# Shaping a minibinder against an ABC-three component C-terminal domain protein

The target was an ABC-three component systems C-terminal domain-containing protein from Bacteroidota, possibly a single domain of it.

Target sequence: MKEPKEIKLEQSGDNSSQYQSVGNMTVINERKATNYNQYLKLVSEFEKELEFGEIEFREFIDKIQHYTNNIDDKFIGLKKKLENGGFQNDYDWAKEMKHYYYMKITENALSKATQKIHGFILAKICVLFNFHIRGAISDGVPKEITRELIIAQVIQPIQEILGQDNVLDLYDDDITSMIYFLTGNCHIKWN

The site was largely helical, and the starting design was a three-helix minibinder of 93 residues.

Starting sequence: SRRLRRRLEQLLVFIFEPLLELLQGIDDEDDDDFYERLLERFLDQVLEAVDREIEDDDDPERARRIRAFFLGIFDAARRVFRRVLRRRRRRRQ

Binder helices 1 and 3 lay against target Phe60, Ile64 and their neighbours, while helix 2 met target Tyr102 and Met103. Structures and outcomes alike were computed rather than measured, each effect reflecting how a predicted interface was rated. Every step made substitutions in the template, the best binder so far.

## Contacts across the three helices

The first step, L20G/V80A, left predicted affinity about the same. Gly20 gave up leucine's packing on target Ile64 and Tyr67, and Ala80 only grazed target Ile64, whereas valine had met Ile61. The binder shifted, but the contacts did not explain why these losses were tolerated. The starting design remained the template.

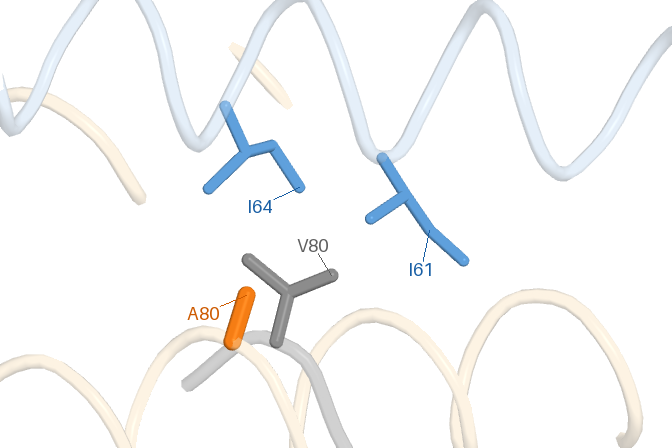
V80A beside target Ile61 and Ile64, with the old side chain gray, the new one orange and target residues blue. These views use one predicted model apiece and draw its polar contacts as dashes; the text goes by what most predictions agree on, which may be fewer bonds.

F14Y/F34W/R87L was predicted to bind worse. Phe14 had brushed target Leu110, Phe34 had rested on target His99, Tyr102 and Met103, and Arg87 had hydrogen-bonded to target Asn69. The variant could not be placed reliably, leaving the cause open.

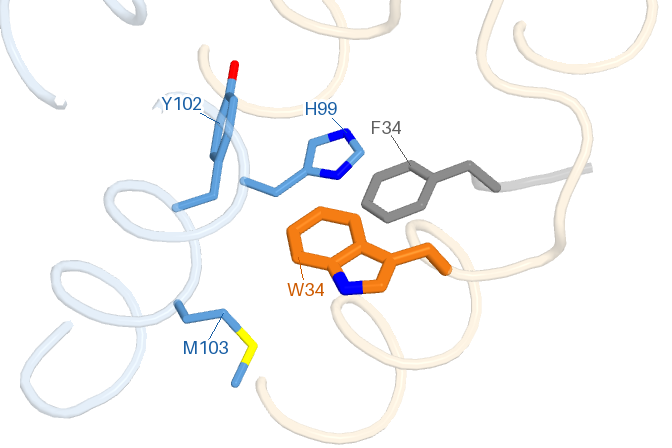
F34W with target His99, Tyr102 and Met103.

The predicted effect of R2G/F42D was negative. Arg2 had no lasting partner, while Phe42 had packed against target Ala109. A carboxylate plausibly suited that nonpolar spot poorly, although glycine can also destabilize a helix, and no dependable complex emerged.

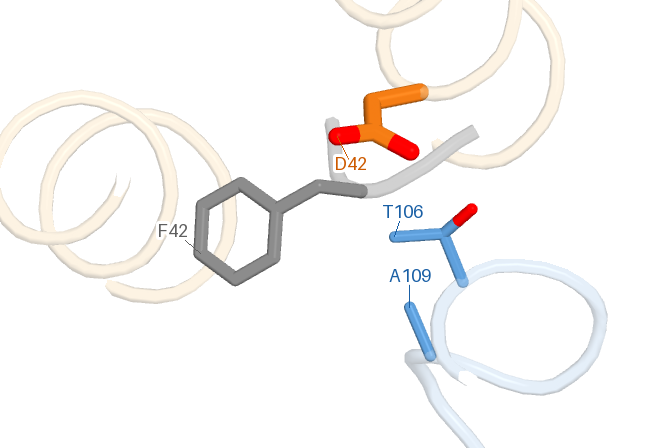
F42D near target Thr106 and Ala109.

With F14R/D27L/V80I, predicted affinity increased greatly, and this became the template. Arg14 packed on target Leu110 and hydrogen-bonded to its backbone. Leu27 exchanged aspartate's bonds to target Lys98 and Leu78 for packing on target Ile71 and Phe75, and Ile80 met target Ile64 and Gln65. In the shifted complex, binder Asp28 held the Lys98 salt bridge. Added nonpolar contact may have helped, but no substitution was isolated.

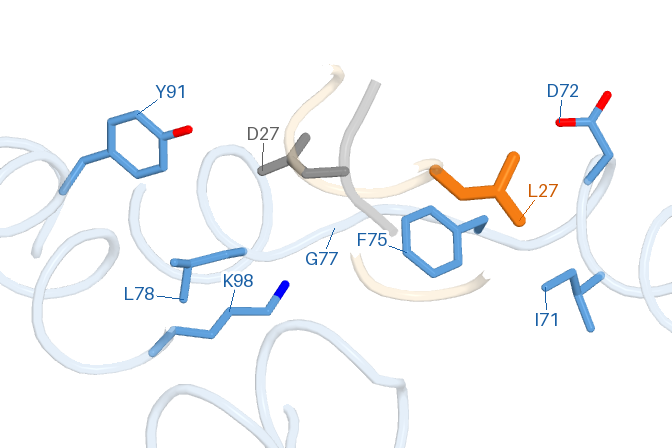
D27L among target Ile71, Phe75, Leu78 and Lys98.

## Around target Phe60 and Tyr102

Y35I/F69H was predicted to bind far more weakly. Tyr35 had leaned on target Tyr102, and Phe69 on target Phe52, Glu56 and Phe57. Disturbed aromatic packing was a reasonable inference, though the variant had no trustworthy placement.

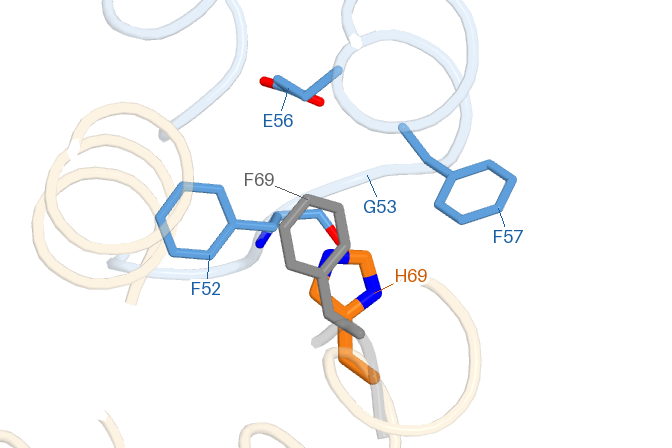
F69H with target Phe52, Glu56 and Phe57.

D28H/L38E had a strongly negative predicted effect. It removed the negative charge facing target Lys98 and introduced one where Leu38 had nestled against target Tyr102, Met103 and Thr106. Either could have been costly; the new contacts were unresolved.

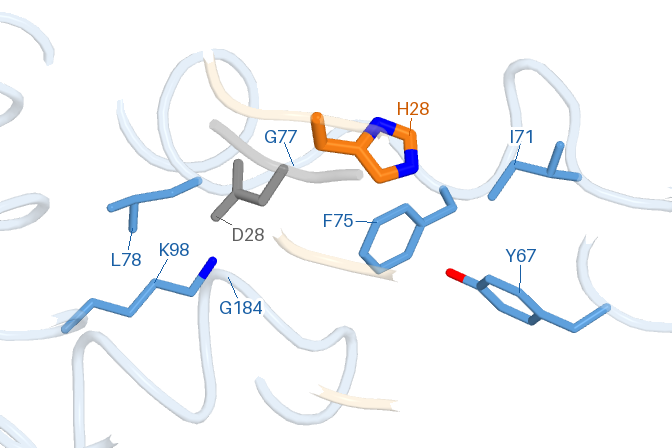
D28H near target Phe75, Gly77, Leu78 and Lys98.

Predicted affinity decreased sharply with L12M/F34K. Leu12 had touched target Phe60, and Phe34 had covered target His99, Tyr102 and Met103. No reliable arrangement emerged. Both replacements of Phe34 appeared in losing variants, suggesting a close fit for its ring, although neither was tested alone.

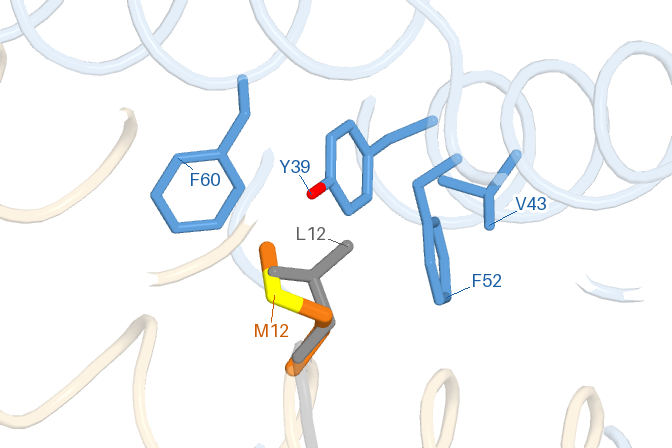
L12M with target Tyr39, Val43, Phe52 and Phe60.

Q45L/A77F was essentially neutral in prediction and was not kept. Leu45 lost glutamine's hydrogen bond to the backbone of target Thr106, while Phe77 reached target Ile64 from a previously unengaged position. Gains and losses may have balanced as the binder moved.

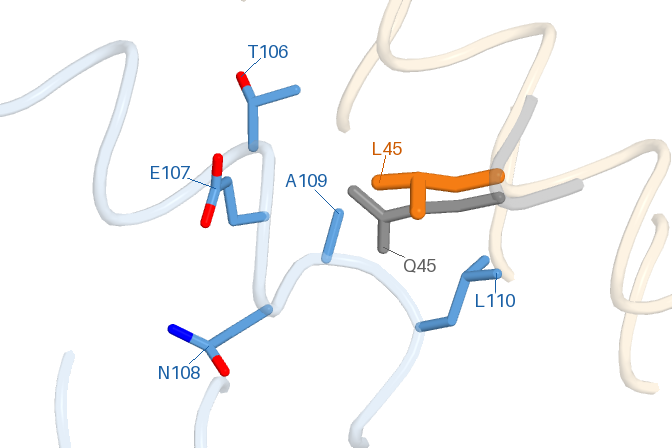
Q45L beside target Thr106, Glu107 and Leu110.

## Helix 1 and its surroundings

E17D/Y35H/F70A was predicted to bind much worse. Glu17 had hydrogen-bonded to the backbone of target Asn24, and Tyr35 had met target Tyr102. Phe70 lacked a steady target partner but might have supported the binder's fold. All three side chains shrank, and without a credible complex their roles stayed uncertain.

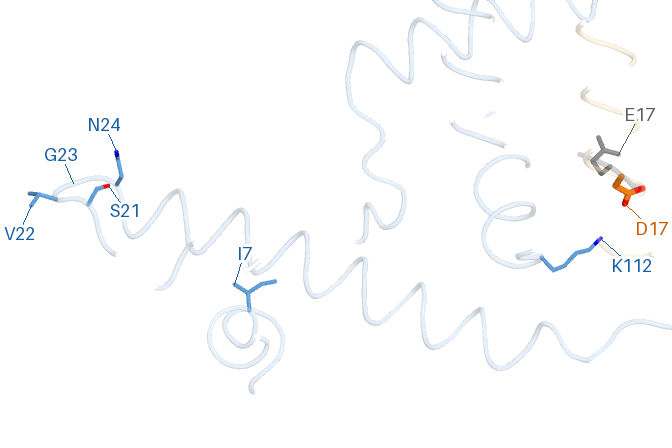
E17D near target Gly23, Asn24 and Lys112.

V13L/E21L was predicted to bind more tightly and became the template. Position 13 made no persistent target contact before or after. Leu21 retained the backbone hydrogen bond to target Tyr102 and the contact with target Phe181, and added packing on Tyr102. Leucine probably suited these aromatic neighbours better than glutamate, though Leu13 could have contributed indirectly.

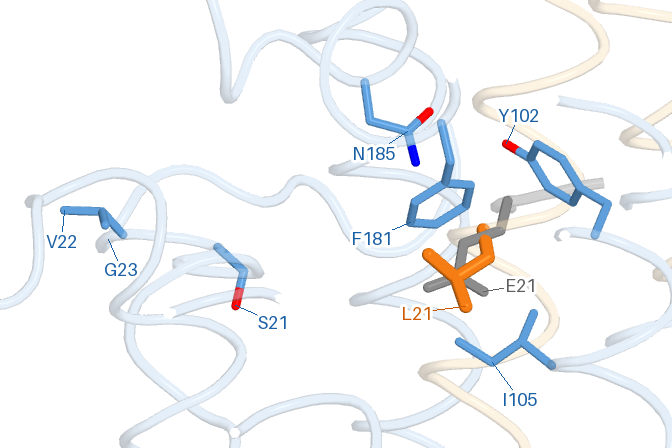
E21L with target Tyr102, Ile105 and Phe181.

For L8N/L11K, predicted affinity decreased. Asn8, at a formerly free position, skimmed the target, while Lys11 left target Leu110 for salt bridges with target Glu45 and Glu49. The binder shifted, and its Arg14 hydrogen bond and Phe42 packing at Leu110 disappeared. The new charge pairs apparently did not compensate.

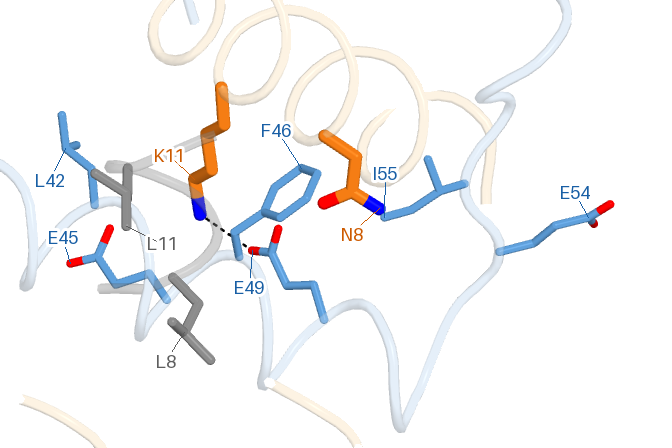
L8N/L11K near target Glu45, Phe46 and Glu49.

I15P/A76R had a negative predicted effect. Pro15 lost a light touch on target Phe60, while Arg76 found a salt bridge to target Glu54 where alanine had no partner. Proline lacks the backbone hydrogen that a helix uses for bonding, so distortion of helix 1 may have outweighed that gain.

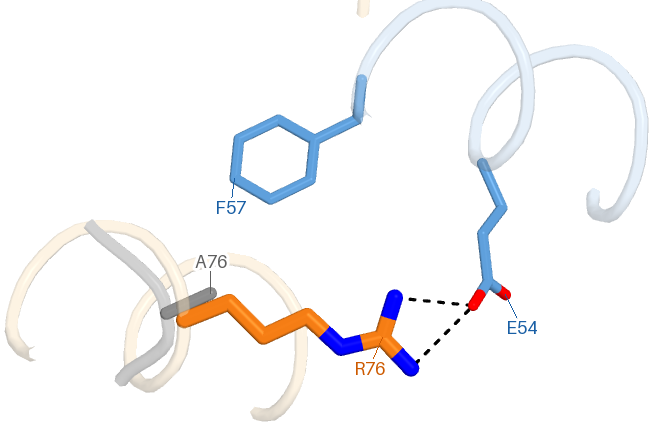
A76R with target Glu54 and Phe57.

P18L/A49W/R65Y scarcely changed predicted affinity, so the template stayed. Position 18 moved from target Ala109 to Thr106, Trp49 covered target Leu110 more fully than alanine had, and Tyr65 lost arginine's contact with target Phe46. These exchanges seemed to cancel.

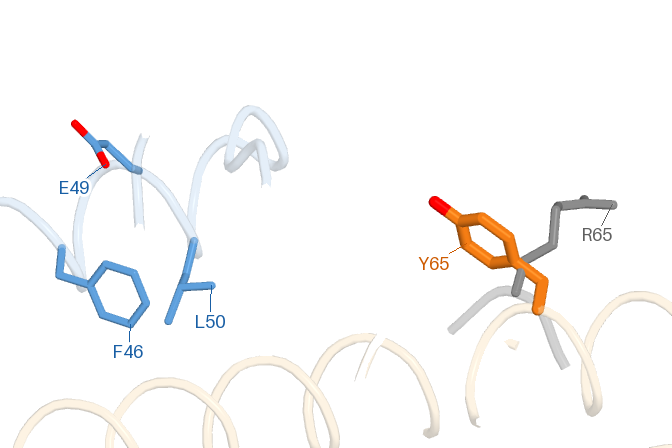
R65Y near target Phe46, Glu49 and Leu50.

## The target stretch from Tyr67 to Leu78

The predicted effect of L23Y/V84R was positive, making it the template. Leu23 had only grazed target Thr68; tyrosine packed on target Thr68, Ile71 and Asp72 and hydrogen-bonded to Asp72. Arg84 kept valine's contact with target Thr68, adding hydrogen bonds to Thr68 and Asn69 and a salt bridge to Asp72. Long hydrogen-bond donors appeared to suit this polar patch, though their shares could not be separated.

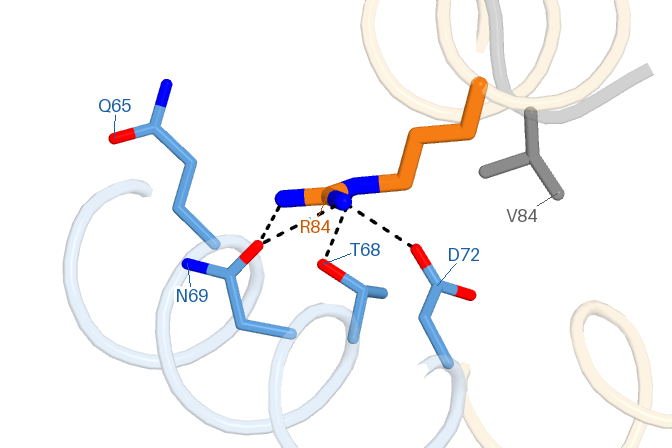
V84R with target Thr68, Asn69 and Asp72.

L27E/D28N was predicted to bind far worse. Both positions lost their packing on target Phe75. Glu27 took over Asp28's bonds to target Leu78 and Lys98, while Asn28 turned to target Tyr91. Helix 1 also lost contacts with target Phe52 and Glu56, suggesting that moving the charge by one residue pulled the binder out of position.

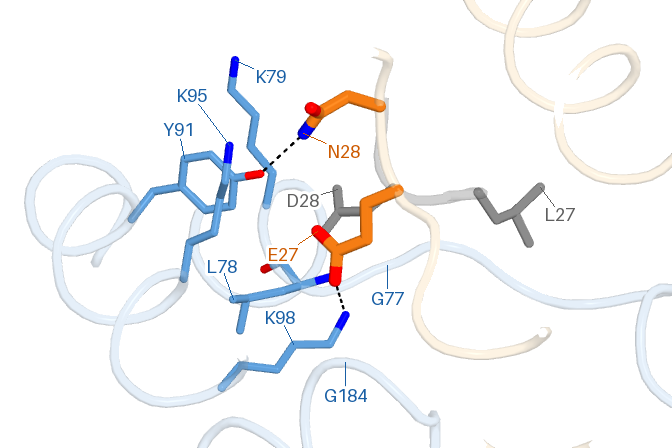
L27E/D28N among target Leu78, Tyr91 and Lys98.

With L20E/Q24R, predicted affinity decreased steeply. Glu20 gained a hydrogen bond to target Tyr67 but lost leucine's contact with target Ile71. Arg24 kept glutamine's packing and bonded to the backbone of target Asn185. The binder again shifted, losing contacts at target Phe52 and Glu56. Since Gly20 had been tolerated in an earlier background, an added charge was a likelier cause than leucine's absence alone.

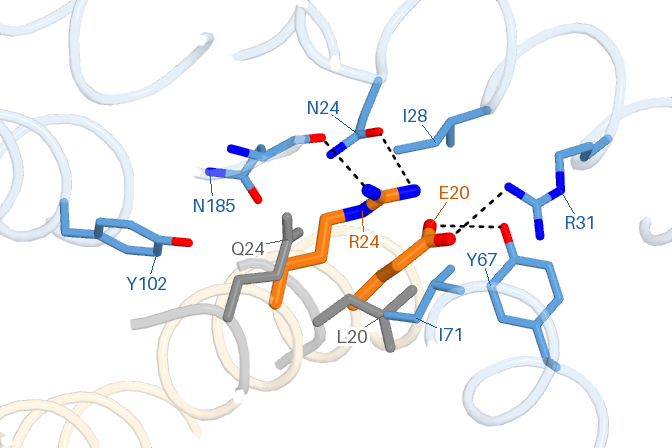
L20E/Q24R with target Tyr67, Ile71 and Asn185.

L27E/R88K was predicted to bind much more weakly. Glu27 still lay against target Phe75, and position 88 had no steady partner either way. However, binder Tyr23 lost its hold on target Asp72, and binder Leu20 left target Ile71. Glu27 had now featured in two large losses, suggesting that an acid fitted poorly there.

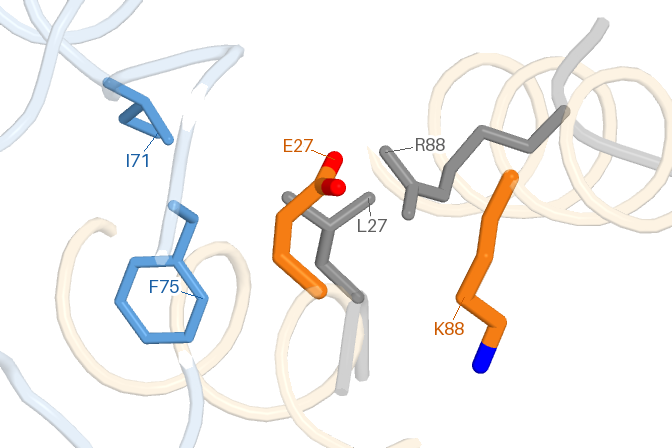
L27E/R88K with target Ile71 and Phe75.

## The interface as a whole

The best design carried F14R/D27L/V80I, V13L/E21L and L23Y/V84R. It was predicted to bind far better than the start, with a confidently modelled interface.

Final sequence: SRRLRRRLEQLLLRIFEPLLLLYQGILDEDDDDFYERLLERFLDQVLEAVDREIEDDDDPERARRIRAFFLGIFDAARRIFRRRLRRRRRRRQ

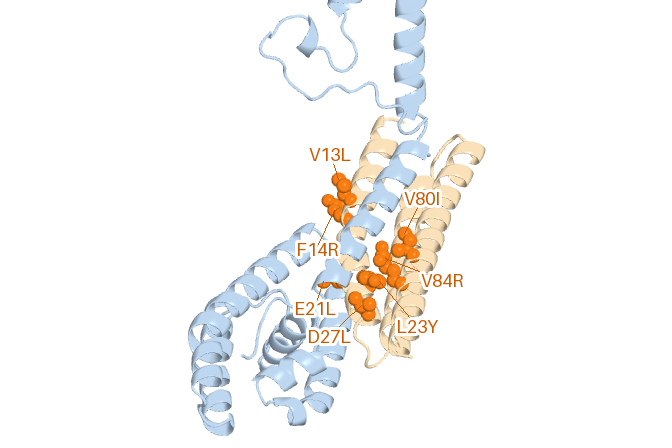
The final complex, with the target pale blue, the binder pale orange and side chains that differ from the start as orange spheres.

The predictions favored a broad nonpolar centre. Binder Leu12, Ile15, Phe16, Leu19, Phe69, Ile73 and Ile80 covered the target surface from Phe52 to Tyr67. Binder Leu21, Phe34, Tyr35, Leu38 and Phe42 supplied aliphatic and aromatic packing from target His99 to Leu110. Toward the edges, the favored binder had Arg14 against target Leu110, nonpolar Leu27 on target Phe75, acidic Asp28 facing target Lys98, and the donors Tyr23 and Arg84 at target Asp72.

Because substitutions came in groups, these preferences remained inferences. The predictions disfavored variants with acids at binder positions 20, 27, 38 or 42, replacements for the rings at 34, 35 or 69, or proline at 15. New salt bridges were no guarantee of higher predicted affinity, particularly when established packing was lost along the way.